The target is an anti-sigma factor antagonist from Bacillales: MFTFNIIRENEDNAVIYFLGDLDIEVTEMMEDEIFPSLQSFKTIDINLSNVPFVDSTGIGLLINLIETLKKDEVVITISDVAPQVKDIFEIIQLPDILGHETFK

The starting binder is a nanobody, numbered sequentially along its chain: EVQVVESGGGLVQPGGSLRLSCAASGFTINSGTVTMGWYRQAPGNQHERVAIIFGGFVPIYPDSVKGRFTISRDNAKNTGYLQMNSLKSEDTAVYYCATFPFKPGSGPSPYWGQGTQVTVSS

In silico complex, binder last:
Amino acid sequence: MFTFNIIRENEDNAVIYFLGDLDIEVTEMMEDEIFPSLQSFKTIDINLSNVPFVDSTGIGLLINLIETLKKDEVVITISDVAPQVKDIFEIIQLPDILGHETFK
Amino acid sequence: EVQVVESGGGLVQPGGSLRLSCAASGFTINSGTVTMGWYRQAPGNQHERVAIIFGGFVPIYPDSVKGRFTISRDNAKNTGYLQMNSLKSEDTAVYYCATFPFKPGSGPSPYWGQGTQVTVSS
Repeated sequence: MFTFNIIRENEDNAVIYFLGDLDIEVTEMMEDEIFPSLQSFKTIDINLSNVPFVDSTGIGLLINLIETLKKDEVVITISDVAPQVKDIFEIIQLPDILGHETFK
Repeated sequence: EVQVVESGGGLVQPGGSLRLSCAASGFTINSGTVTMGWYRQAPGNQHERVAIIFGGFVPIYPDSVKGRFTISRDNAKNTGYLQMNSLKSEDTAVYYCATFPFKPGSGPSPYWGQGTQVTVSS
């Protein structure tokens, strides 16, 4: 079962930890819980250390979240991507899509 | 067995159009767990992404082809397409349809077709 934890570093900055598989099951949580919880921050790091698997829908959800927050001028980074997920991100050329500066 | 087969390449003049096809078998091309993309490779270069669709989302294109290329899928035929308009000499390459791994235990390698040659020459 997928879940998330937000650690507020200060008024403007947060780290969000995703826990579990990032796939179609996350769609409603992303729209109804994750995105609304992140709108008030200026800088957000998305930690993927506890995400062992992503699929096509999961990657799409991640891209949509990041691009939507960037429209609100939020600075977004991604950290601690598990090796097997990093391999997928490299094969699809995700850093070219999101910008290489997005990945820490 | 999972396969994709590209077709529709050929020789065209600059400004011309081609539509490439990607016939899929062994899986459903419009599955939420399947990513489909079109890549191209000119001699001596790495694969360049020219279109990609993630399940349930709008297509993504690099600036080099945005507005000229359109990726689509026909679920009834289990076939993907790349419509290429306003072709330029720099579009000359072998074009590959790629599908990315399904569910767990899949390797990191996508399923590539054999490729179809597109040559844009006056």

Nothing here has been measured: all structures and effects on binding are computed predictions.

## Mutant 1: P108N

The binder's P108, in CDR3, rests against target I91. What P108N produces, in the prediction, is essentially unaltered binding, so the starting design remains the reference, the best design so far. The asparagine makes no lasting contact, which suggests that this touch on I91 is dispensable.

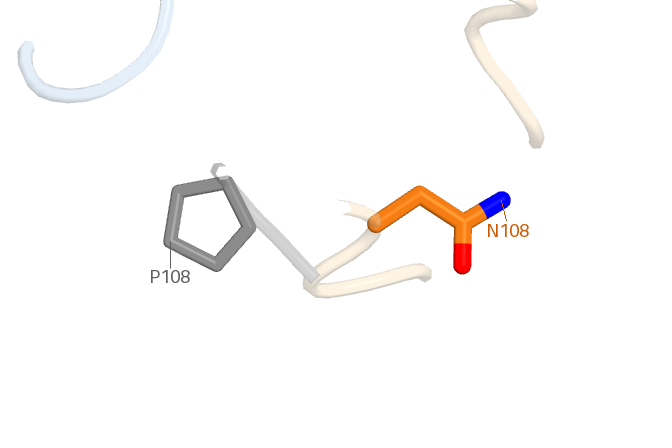
P108N, with the old binder laid onto the new pose and no target residue near enough to draw; close-ups show old side chains gray, new ones orange and target residues blue. Only one of the repeated predictions is pictured each time, with dashes for its possible hydrogen bonds; the text goes by what most predictions agree on, which may be fewer bonds.

## Mutant 2: V34K and P104A

In CDR1, V34 hydrogen-bonds through its backbone to target S56, while P104 in CDR3 grazes target F53. As long as V34K and P104A are included, the binder is expected to track the reference closely, and neither is kept. A104 has no steady contact, and K34 retains the backbone bond, which probably needs no particular side chain.

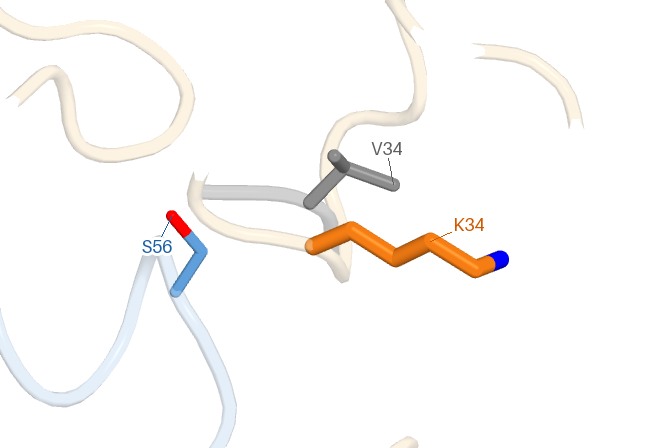
V34K beside target S56.

## Mutant 3: T35V

T35, in CDR1, hydrogen-bonds to target S56. T35V renders the binder more potent in predicted binding, and this mutant becomes the reference. Valine swaps a hydroxyl for a methyl and now packs against S56. A nonpolar group may better suit a spot near the target's I59 and I92.

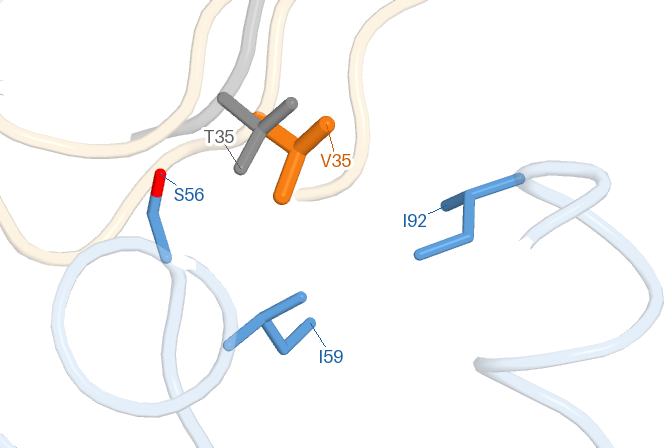
T35V with target S56, I59 and I92.

## Mutant 4: F57I and I60H

In CDR2, F57 lies across target T57, G60, L61 and N64, and I60 touches target I97. F57I with I60H, compared with the reference, is predicted to reduce affinity sharply, and both are dropped. No reliable bound arrangement emerges. Lost hydrophobic packing is a plausible cause, but either mutation could be responsible.

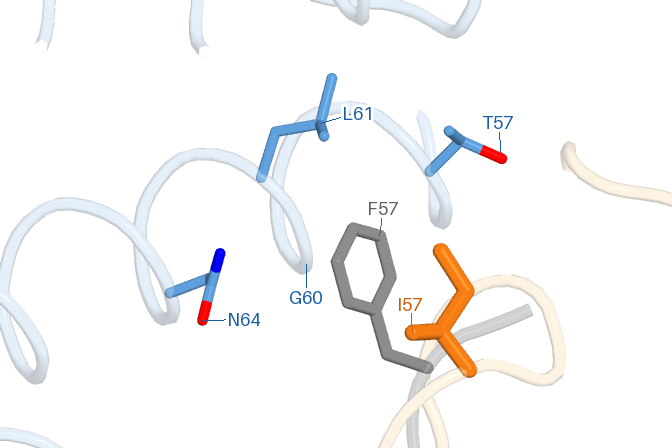
F57I with target T57, G60, L61 and N64.

## Mutant 5: I52V and F54H

Also in CDR2, I52 brushes target I92 and I97, while F54 sits among target I59, I63, I92 and I97. What I52V and F54H produce is far weaker predicted binding, so the reference stands. The binder cannot be placed with confidence. Polar histidine probably suits an isoleucine cluster poorly, though its effect is not separated from the valine's.

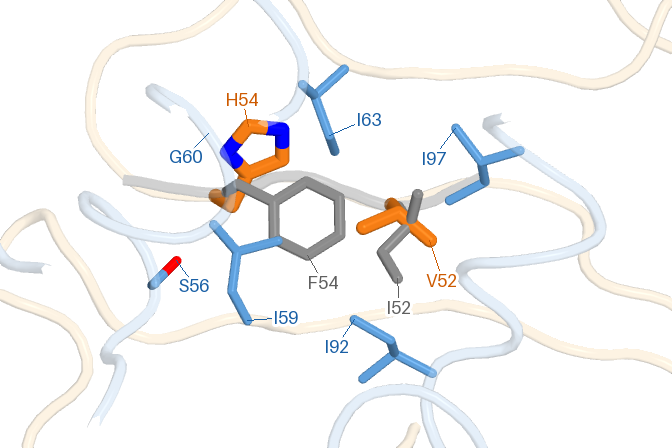
F54H and I52V laid onto the earlier design's pose, with target S56, I59, G60, I63, I92 and I97.

## Mutant 6: G32P and G56N

The backbone of G32, in CDR1, hydrogen-bonds to target S56 and T57; G56, in CDR2, has no stable contact. With G32P and G56N included, the binder is expected to outbind the reference, and both carry forward.

P32 keeps the bonds to T57 and adds packing on target I24, while binder T33 picks up a backbone bond to S56. N56 still has no steady partner. Proline may help by adding nonpolar surface and stiffening the loop, but the gain belongs to the pair.

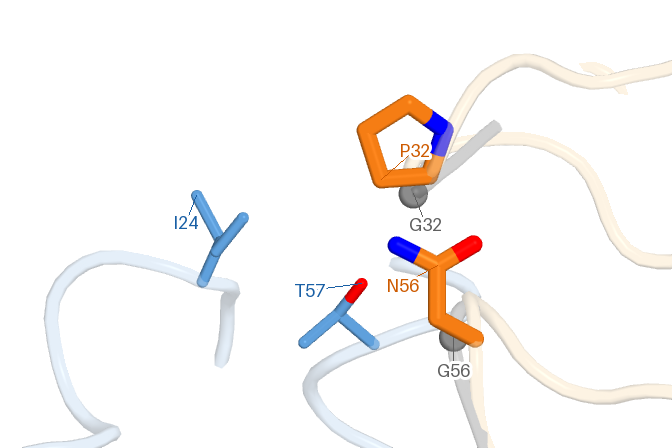
G32P and G56N with target I24 and T57.

## Mutant 7: G55L

G55, in CDR2, makes a backbone hydrogen bond to target S56. G55L renders the binder far less potent in modelled binding and is discarded. There is no trustworthy pose to inspect. Glycine fits tight spaces and allows unusual backbone angles, and either property could matter here.

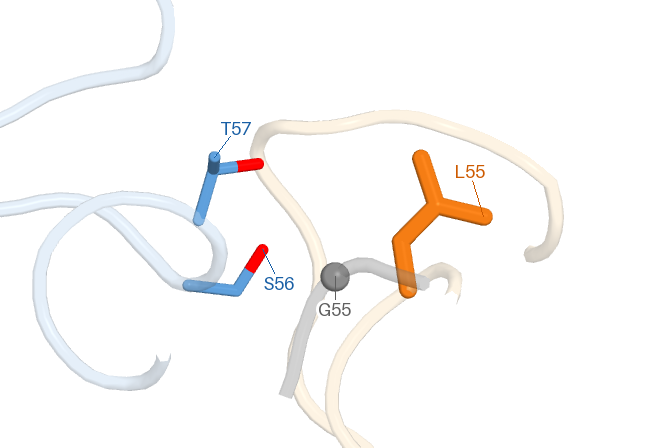
G55L with target S56 and T57.

## Mutant 8: V35A and P104K

The binder's V35 packs against target S56, and its P104 now lacks a steady contact. V35A with P104K, compared with the reference, is predicted to enhance affinity, and both are kept.

A35 bonds to S56 through its backbone, while K104 forms a salt bridge with target D21 and leans on target F53. Binder F57, F102 and P108 also gain packing, although F102 leaves F53. The charge pairing, a closer fit around the small alanine, or both could explain the gain.

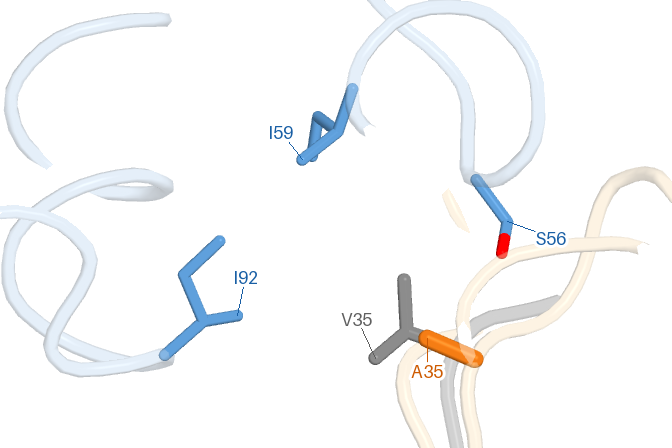
V35A with target S56, I59 and I92.

## Mutant 9: T33Y and F57H

T33, in CDR1, skims target D55 and S56, and binder F57 covers target T57, G60, L61 and N64. What T33Y and F57H produce is weaker computed binding, so neither stays. Y33 reaches target I24. H57 still packs on G60 and L61 and bonds to the backbone of T57, but loses N64. Its smaller, more polar ring may cover this helix less well, though the tyrosine could also be costly.

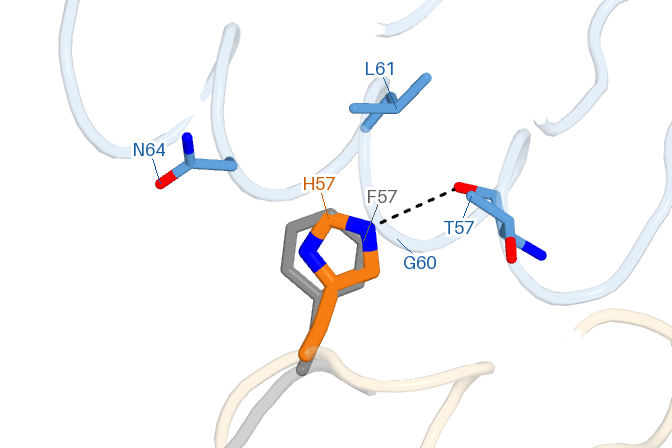
F57H with target T57, G60, L61 and N64.

## Mutant 10: F54N

Binder F54 contacts the target's I59, I63, I92 and I97. As long as F54N is included, the binder is predicted to fall far short of the reference, so phenylalanine stays.

N54 hydrogen-bonds to target S56 but keeps only I92 from the cluster. Binder P32 also loses its packing on target I24, and binder G55 its bond to S56. A new hydrogen bond apparently cannot repay the loss of a large ring from a hydrophobic patch.

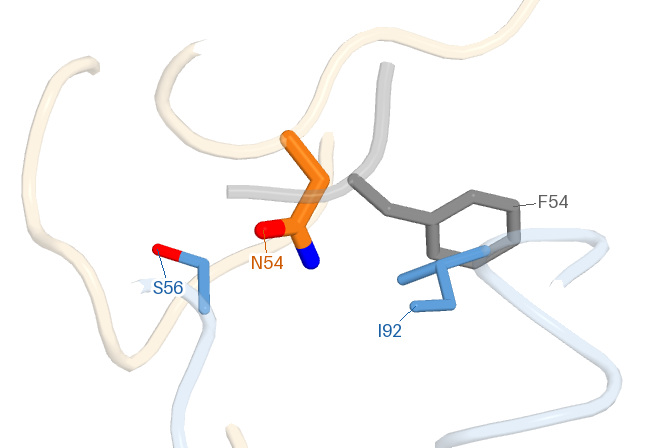
F54N with target S56 and I92, the old binder laid onto the new pose.

## Mutant 11: P32I

Binder P32 touches target I24 and bonds through its backbone to target T57. P32I renders the binder neither more nor less potent in the prediction and is not adopted. Isoleucine reproduces these contacts, suggesting that proline's rigidity is not essential and another nonpolar side chain can serve.

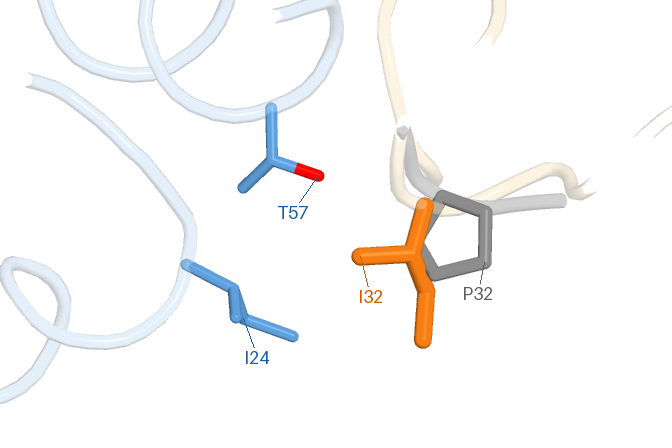
P32I with target I24 and T57.

## Mutant 12: K104H

Binder K104 pairs with the charge of target D21 and rests on target F53. K104H, compared with the reference, is predicted to preserve affinity, and lysine remains. Histidine hydrogen-bonds to D21 and still meets F53, so a full salt bridge seems unnecessary.

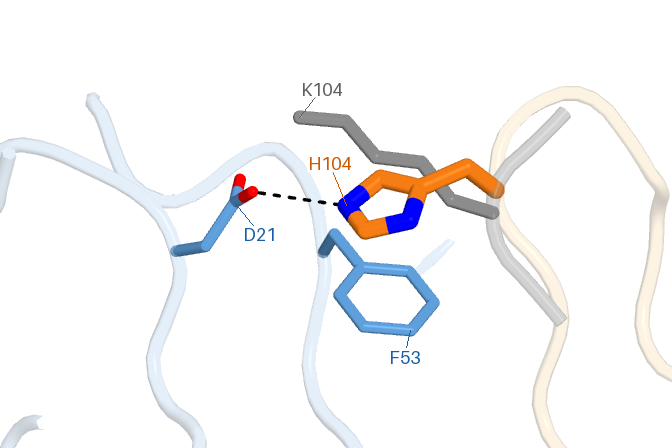
K104H with target D21 and F53.

## Mutant 13: G55I

Binder G55 holds target S56 by a backbone hydrogen bond. What G55I produces is weaker predicted binding, and it is set aside. The bond survives, but neighbouring contacts shift: binder F54 trades target I97 for S56, and binder F57 loses target N64. Taken with G55L, this suggests that a bulky side chain here disturbs the seating of CDR2.

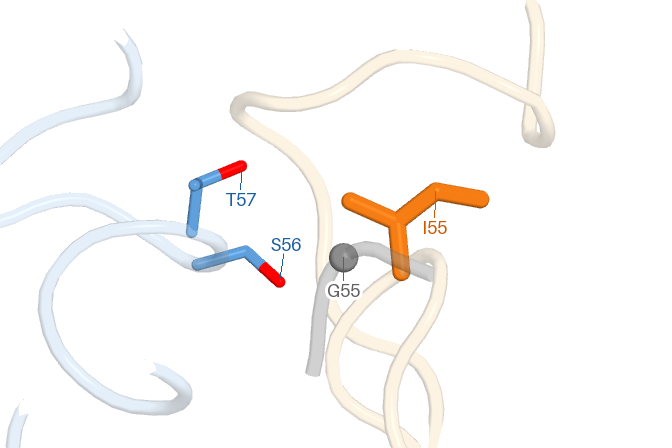
G55I with target S56 and T57.

## Mutant 14: T33N

Binder T33 makes only glancing contact with target D55 and S56. With T33N included, the binder is expected to underperform the reference, so threonine stays. N33 packs on D55, and binder F102 gains target F53. These contacts do not explain the decline.

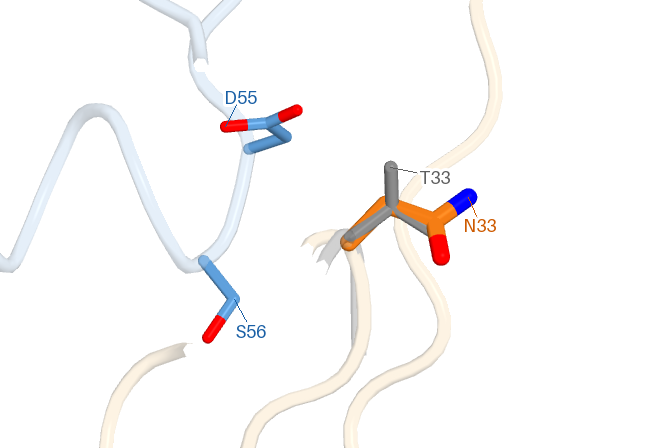
T33N with target D55 and S56.

## Mutant 15: V34I and I60L

The backbone of binder V34 bonds to target S56, and binder I60 lies against target I63 and I97. V34I and I60L leave predicted binding potency about the same, and neither is retained. I34 keeps the bond, while L60 touches only I63. Both positions appear to tolerate a conservative hydrophobic swap.

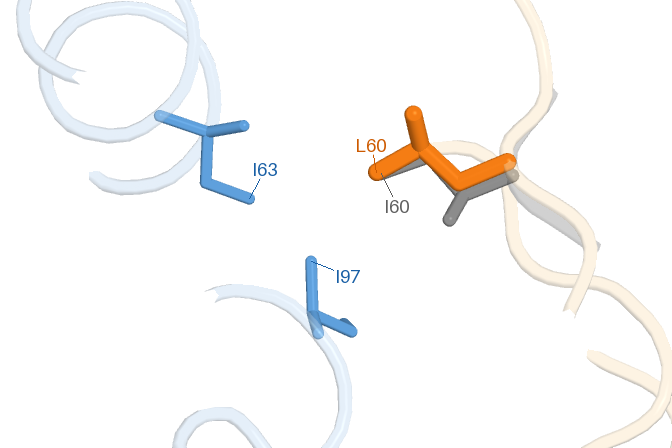
I60L with target I63 and I97.

## Mutant 16: I52W and F57S

Binder I52 lightly touches target I92 and I97, while binder F57 spans target T57, G60, L61 and N64. I52W with F57S, compared with the reference, is predicted to reduce affinity greatly, and the pair is rejected.

W52 packs on I92 and CDR2 gains hydrogen bonds, but S57 holds no steady contact. Uncovering the target helix is a likely cause. Every mutant replacing F57 fares worse, although each carries a second mutation.

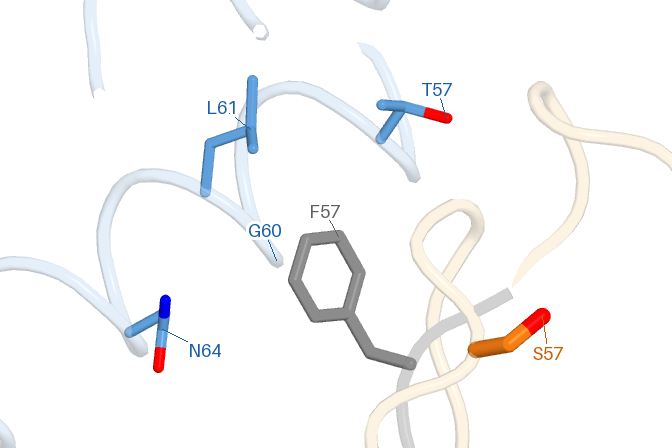
F57S with target T57, G60, L61 and N64.

## Mutant 17: F102H

F102, in CDR3, packs against target D55, S56, I59 and I88. What F102H produces is tighter predicted binding, and this mutant becomes the reference.

The histidine itself has no steady contact, and binder V34, F54 and F57 each give up an interaction. However, framework residues Y39 and R49 gain hydrogen bonds to the backbones of target I91 and I92, respectively, and binder I52 settles on I92. Replacing the phenyl ring may let the nanobody seat differently, an indirect benefit.

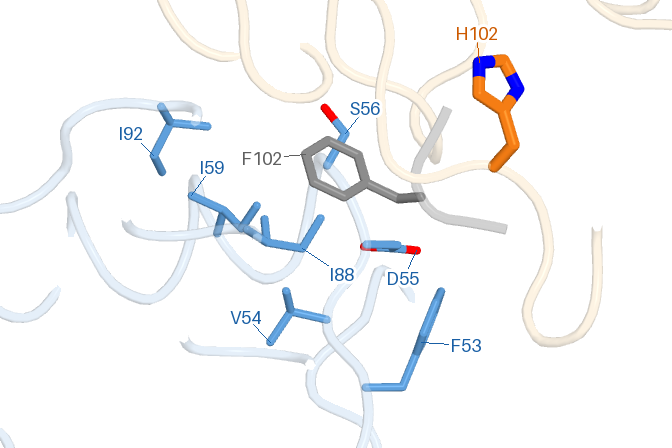
F102H with target F53, V54, D55, S56, I59, I88 and I92.

## What the target wants

Mutant 17 is the best design overall, predicted to bind far better than the start. It carries G32P, T35A (by way of valine), G56N, F102H and P104K.

Its sequence is: EVQVVESGGGLVQPGGSLRLSCAASGFTINSPTVAMGWYRQAPGNQHERVAIIFGNFVPIYPDSVKGRFTISRDNAKNTGYLQMNSLKSEDTAVYYCATFPHKKGSGPSPYWGQGTQVTVSS

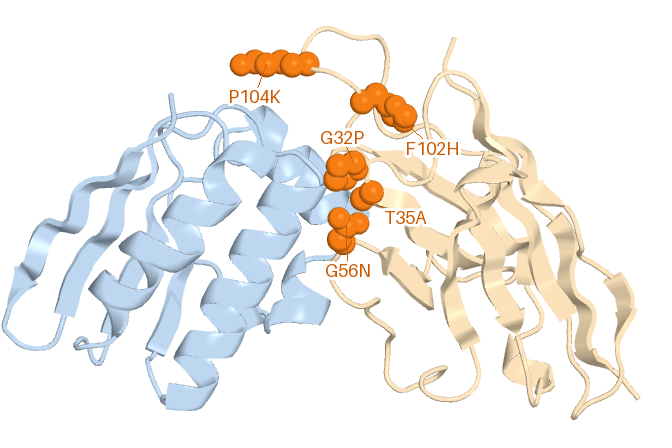
The final complex, with the target pale blue, the binder pale orange and side chains that differ from the start as orange spheres.

The predictions favor hydrophobic cover for the target's helices. The clearest case is phenylalanine at binder position 54, against target I59, I63 and I92. Phenylalanine also appears preferred at 57, over target G60, L61 and N64, with aliphatic residues at binder positions 52 and 60. Binder F100 and P110 cover target I91, and the framework adds hydrogen bonds along target I91 to Q93, though no mutant tests these residues.

Around target S56 and T57, the predictions favor backbone hydrogen bonds from binder positions 32, 33, 35 and 55. The preferred residues are proline or isoleucine at 32, reaching target I24, threonine at 33, a small nonpolar residue at 35 and glycine at 55. In CDR3, histidine is favored over phenylalanine at 102. Lysine or histidine at 104 can reach target D21, although that contact is not a steady part of the final interface.

The changes to avoid, on these predictions, are polar replacements at binder position 54, bulk at 55, asparagine at 33 and probably smaller or more polar residues at 57.